The starting design is a nanobody (VHH) that rests all three of its CDR loops on a patch of helix and loop in its target, a lipid/polyisoprenoid-binding YceI-like domain-containing protein. Every structure and binding effect described here is inferred by computation, not observed.

Target sequence: MTVRKLTLMAGIVSGMGLSLGHANPAAAQAYKVDTVHSATVFRVKHMNTSYTYGRFNDITGQFALDEKDAKNSHLDIVVKTESIDTANANRDKHLKGTDFFNAVQYPTISFKSKSVTKSGADTFKVHGDLTLHGVTNPLALTVTRTGAGKDMKGKPVAGFETEFAIKRSDYKMNKMLEGIGDDVKIIVSVEGGQ

Starting nanobody: QLQLQESGPGLVKPSETLSLTCTVSGGSISGIFVKWGWIRQPPGKGLEWIGDIYDNGSTNYNPSLENRVTISVDTSKNQFSLKLSSVTAADTAVYYCARIQFSGFLEPLKEVRGQGTLVTVSS

Numbering runs sequentially along each chain, with no antibody scheme. In CDR1, I32 touches target E178, F33 nestles among target M47, M176, G179 and I180, and K35 forms a salt bridge with target D99. In CDR2, Y54, S58 and N60 gather around target D99 and K175, while D52 brings a like charge near D99. In CDR3, F102 leans on target H94 and M176, F105 occupies a largely hydrophobic patch including target L95, F100 and I180, and L106 and E107 meet target R91 and N90, respectively.

Each mutant is built from and compared with the reference, the best design so far.

## Mutant 1: I32R

I32R, in CDR1, is predicted to weaken binding. Isoleucine rests against target E178, so arginine might seem to offer a salt bridge, but the mutant cannot be placed reliably on the target. A nearby opposite charge is evidently not enough, and I32 stays.

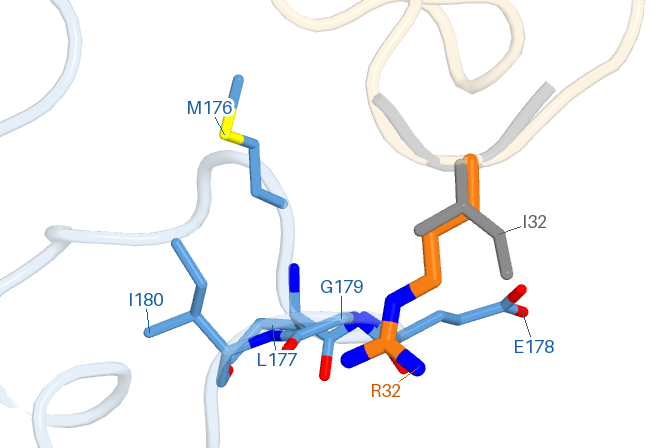
I32R is overlaid on the earlier pose near target M176, E178 and I180, with the old side chain gray, the new one orange and target residues blue. In every panel, a dashed line is a polar contact in that particular model; the discussion ignores those that don't recur across predictions.

## Mutant 2: Y54H

With Y54H in CDR2, predicted binding is much weaker. Tyrosine hydrogen-bonds to target D99 and lies against K175 and M176. The mutant has no dependable pose, but the shorter histidine plausibly cannot supply both the reach and the packing surface.

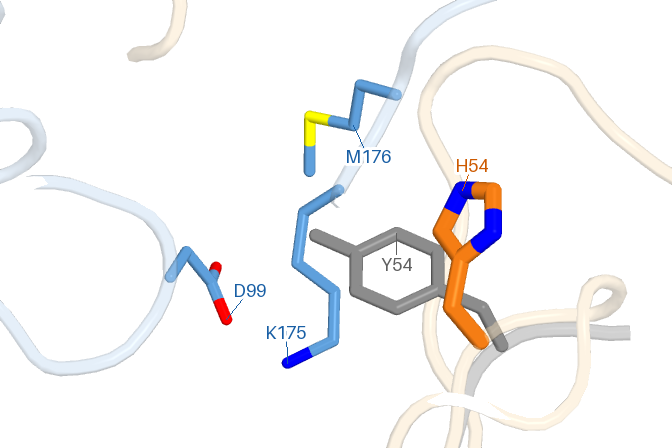
Y54H is shown with target D99, K175 and M176.

## Mutant 3: S58T+F102L

S58T+F102L is expected to reduce affinity greatly. In the reference, S58 of CDR2 hydrogen-bonds to target K175, and F102 of CDR3 contacts target H94 and M176. One swap adds a branch near the backbone and the other removes an aromatic ring. No convincing complex emerges, and neither swap can be blamed separately.

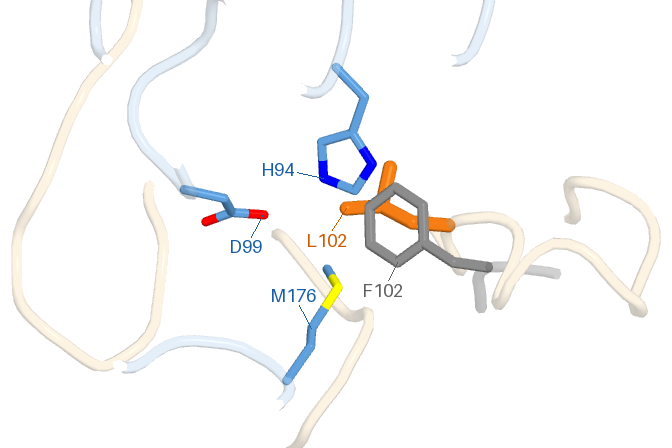
F102L is shown with target H94, D99 and M176.

## Mutant 4: N60R

The CDR2 swap N60R is predicted to impair binding severely. Asparagine touches target T98 and hydrogen-bonds to both D99 and K175, a role suited to an amide that can donate and accept. Arginine is probably too long here and may repel the target lysine, although the mutant's placement is too uncertain to tell.

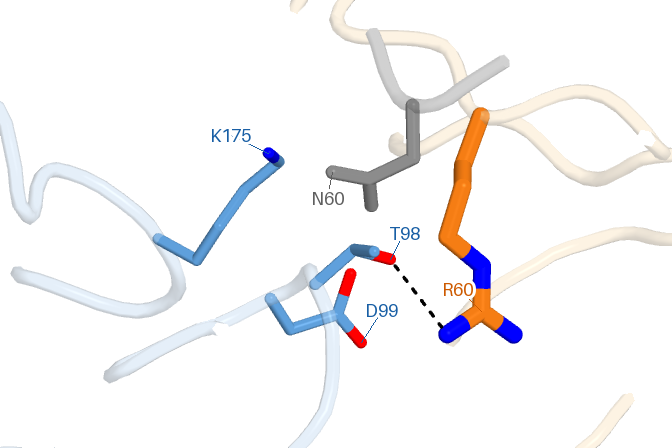
N60R appears beside target T98, D99 and K175.

## Mutant 5: K35Y

K35Y, in CDR1, is far inferior by the score. It removes the charge that pairs with target D99, and no trustworthy pose remains. The lysine may also offset repulsion between binder D52 and target D99, which a neutral tyrosine would do poorly. The starting design is still the reference.

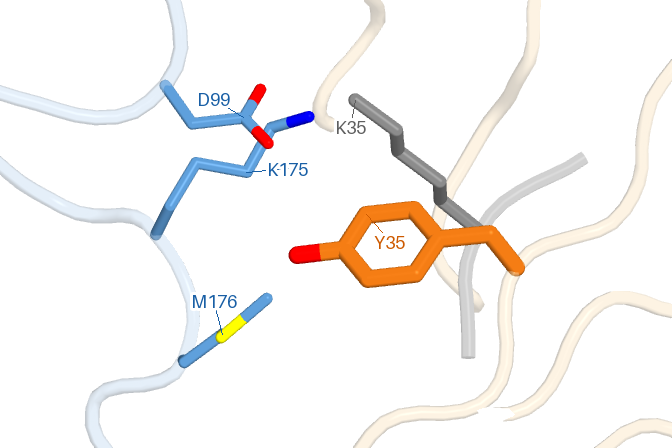
K35Y is shown near target D99, K175 and M176.

## Mutant 6: S58L

S58L is predicted to improve binding, and this mutant becomes the reference. The CDR2 position gives up its hydrogen bond to target K175, but leucine lies against both K175 and N174. Lysine has a long hydrocarbon stem, and covering it may be worth more than a polar bond that competes with water.

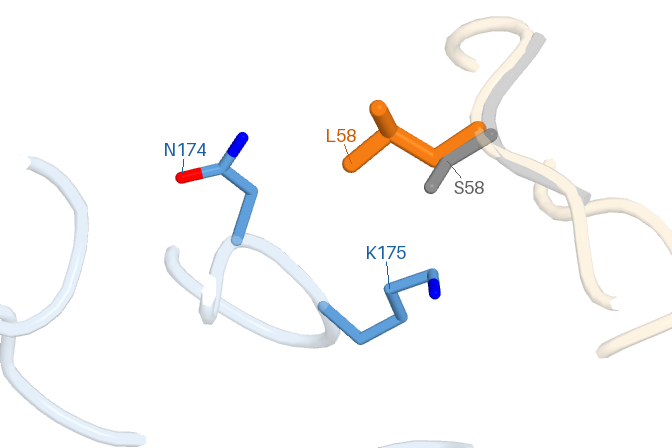
S58L appears with target N174 and K175.

## Mutant 7: F105Y

F105Y leaves predicted binding essentially unchanged and is not kept. CDR3 nevertheless rearranges. Phenylalanine contacts target V44, H46, T52, R91, L95, F100 and I180, whereas tyrosine only grazes R91. Meanwhile binder L106 gains contact with target H94 and F100, and binder G104 makes a backbone hydrogen bond to target H46. These gains may balance the loss.

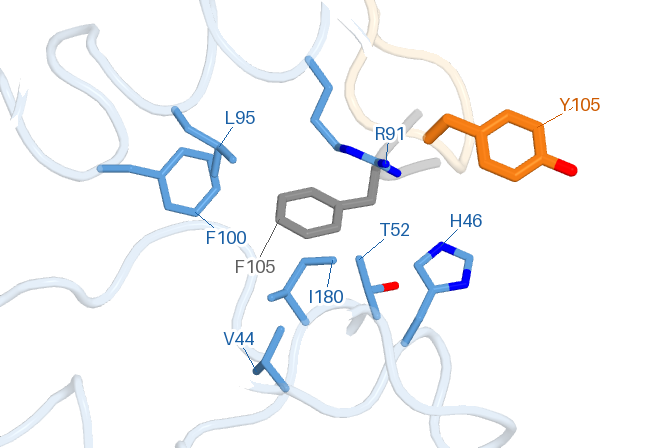
F105Y is shown with target V44, H46, T52, R91, L95, F100 and I180.

## Mutant 8: I32L

Expected affinity is about the same with I32L. Leucine keeps the contact with target E178 and also reaches M47, to no evident benefit. This CDR1 position appears to accept either aliphatic shape, and the reference retains isoleucine.

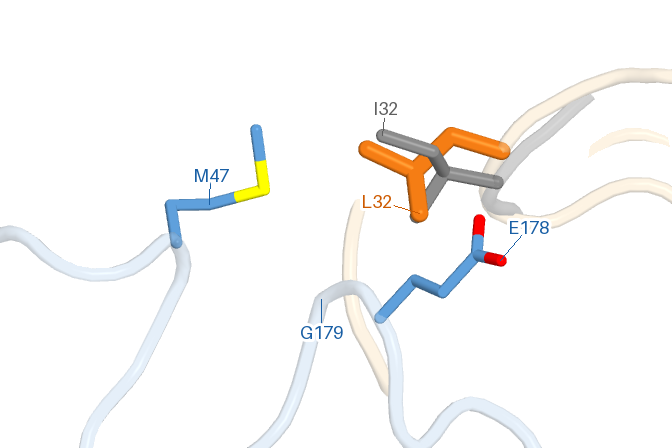
I32L appears beside target M47, E178 and G179.

## Mutant 9: F33Q

F33Q is predicted to weaken binding sharply. The CDR1 ring sits on a nonpolar surface formed by target M47, M176, G179 and I180, and with glutamine the model finds no reliable arrangement. A flexible polar amide is probably a poor cover for that surface.

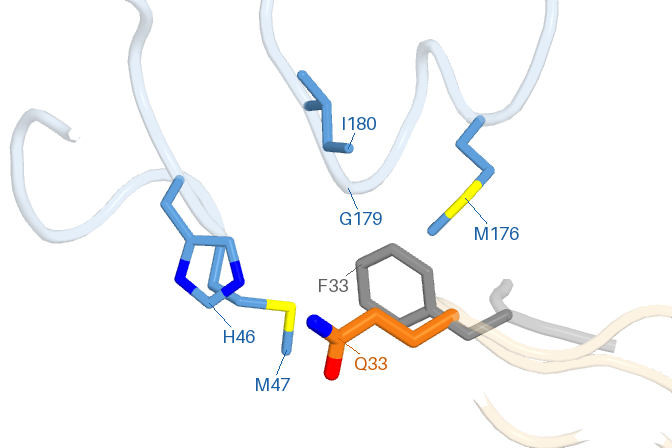
F33Q is shown among target H46, M47, M176, G179 and I180.

## Mutant 10: F102T

Predicted binding is much weaker after F102T. Threonine still touches target H94 and M176, and binder G104 gains a backbone hydrogen bond to target H46, but binder L106 loses contact with target R91. Touching the same partners need not mean covering them equally well: the small side chain probably buries less surface and gives CDR3 less support.

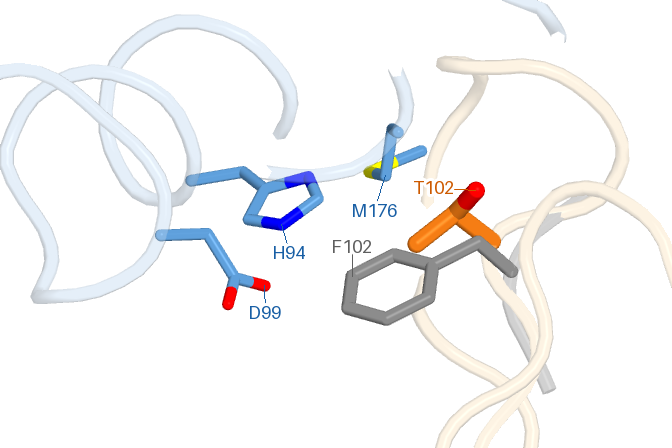
F102T appears with target H94, D99 and M176.

## Mutant 11: L58I

L58I is expected to reduce affinity greatly. Leucine lies along target N174 and K175, yet its isomer yields no credible pose, so hydrophobicity alone cannot explain the preference. Isoleucine branches closer to the backbone and may fit badly. Threonine shares that branching, though its earlier result is entangled with F102L.

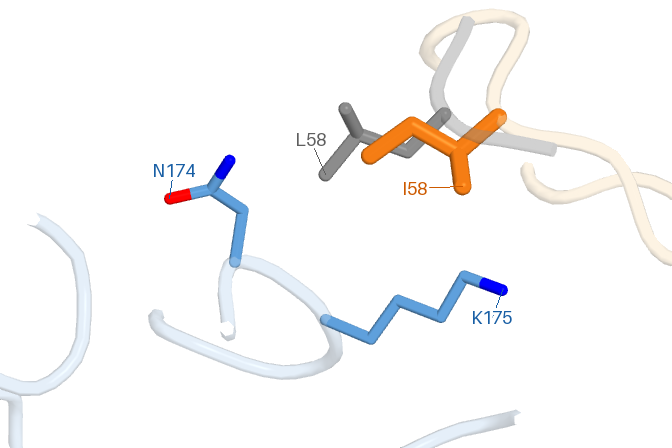
L58I is shown beside target N174 and K175.

## Mutant 12: F105N

F105N is predicted to strengthen binding and joins S58L in the reference. The broad contacts of phenylalanine give way to a light touch on target R91. Binder L106 gains target H94 and F100, apparently taking over part of the vacated patch, and binder G104 forms a backbone hydrogen bond to target H46.

Tyrosine produces the same changes without a net gain, so the contacts do not explain the difference. Perhaps the small, polar asparagine better suits the rearranged loop.

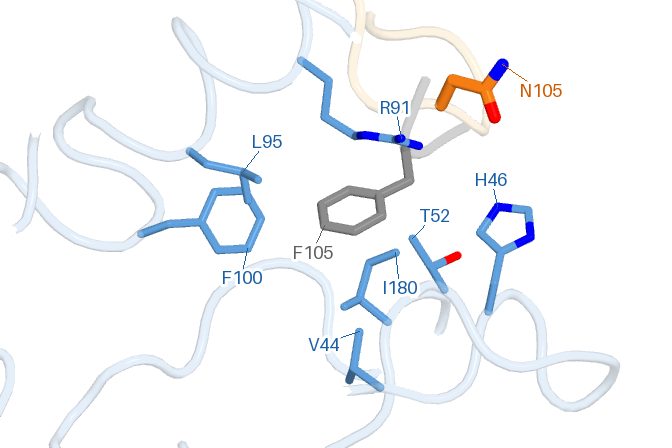
F105N is shown with target V44, H46, T52, R91, L95, F100 and I180.

## Mutant 13: F33V+N105D

The pair F33V+N105D is far inferior by the score, and its position on the target is unresolved. Valine offers much less surface than phenylalanine to target M47, M176, G179 and I180. Aspartate could in principle pair with target R91, but any such attraction fails to rescue the mutant. The separate effects are unknown.

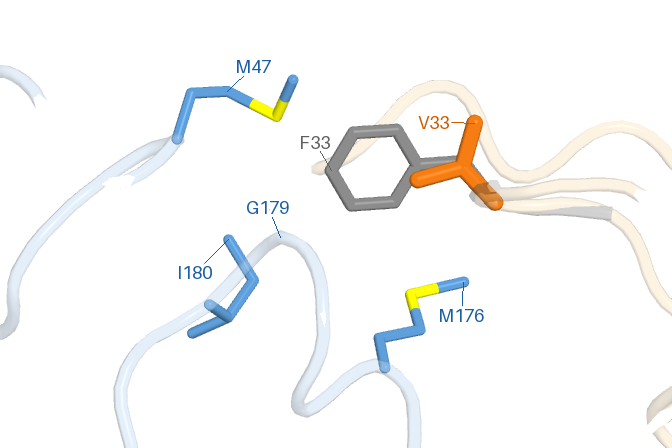
F33V is overlaid on the earlier pose among target M47, M176, G179 and I180.

## Mutant 14: F33M

F33M is predicted to impair binding severely. Methionine keeps contact with target M176, G179 and I180 but loses M47, while binder L106 gains target L95. Together with the glutamine result, this suggests that position 33 needs a broad, rigid ring as well as nonpolar character.

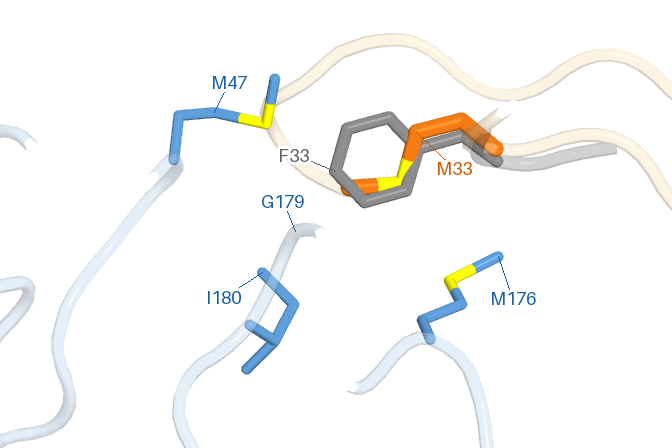
F33M appears among target M47, M176, G179 and I180.

## Mutant 15: L106I

With L106I in CDR3, predicted binding is far weaker. In the reference, leucine contacts target R91, H94, F100, M176 and I180 and has a backbone hydrogen bond to H94. Isoleucine merely brushes target N88 and N90, and neighboring binder E107 loses its hold on both, including a hydrogen bond to N88. As at position 58, moving the branch seems to spoil the fit.

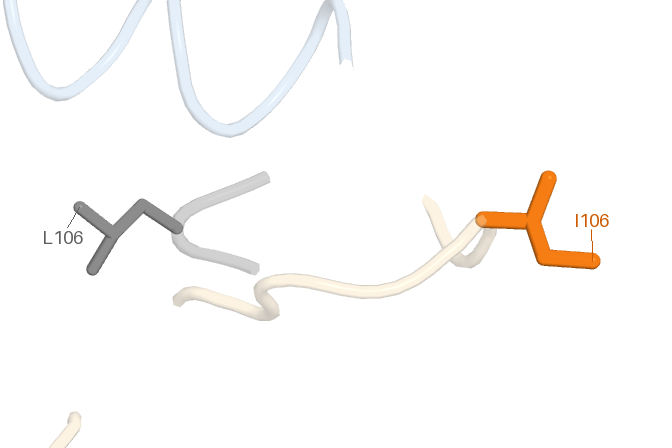
L106I is shown with the old binder laid onto the new pose, where no target residue is near enough to draw.

## Mutant 16: D55Y+G104D

D55Y+G104D is expected to enhance affinity, and both swaps are kept. In CDR2, D55 has no consistent partner, whereas tyrosine reaches target E178 with a hydrogen bond. In CDR3, D104 preserves the backbone hydrogen bond to target H46 and adds packing against it. Binder N105 also settles against target R91 and hydrogen-bonds to it. Either swap, or both, could account for the gain.

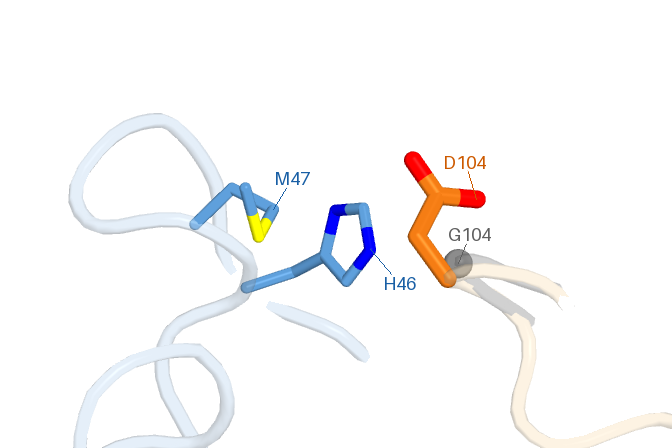
G104D is shown with target H46 and M47.

## The final design

The best design overall is D55Y+S58L+G104D+F105N. Its predicted binding is much stronger than that of the starting nanobody, and its interface is modelled with confidence.

Final nanobody: QLQLQESGPGLVKPSETLSLTCTVSGGSISGIFVKWGWIRQPPGKGLEWIGDIYYNGLTNYNPSLENRVTISVDTSKNQFSLKLSSVTAADTAVYYCARIQFSDNLEPLKEVRGQGTLVTVSS

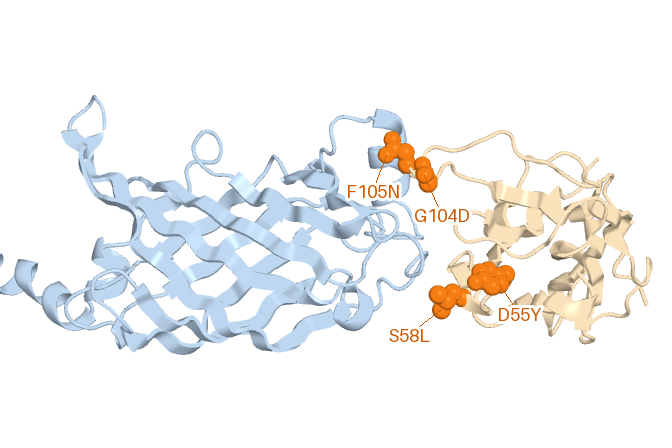
The whole final complex has the target in pale blue and the binder in pale orange, with side chains that differ from the start as orange spheres.

## What this target wants

The predictions favor closely fitted hydrophobic side chains around target M176. These are binder F33 toward target M47 and I180, binder F102 beside target H94, and binder L106 against target H94, L95 and F100. A further leucine, at binder position 58, suits target N174 and K175.

Around target D99 and K175, they favor keeping the binder's positive K35 and hydrogen-bonding Y54 and N60. Asparagine is preferred to either aromatic tried at binder position 105, near target R91. Binder Y55 and D104 are favored as a pair, facing target E178 and H46, respectively.

The changes to avoid, by these predictions, are replacing the binder's rings at 33, 54 or 102 with smaller side chains, removing the charge at 35, placing arginine at 32 or 60, and exchanging leucine for isoleucine at 58 or 106.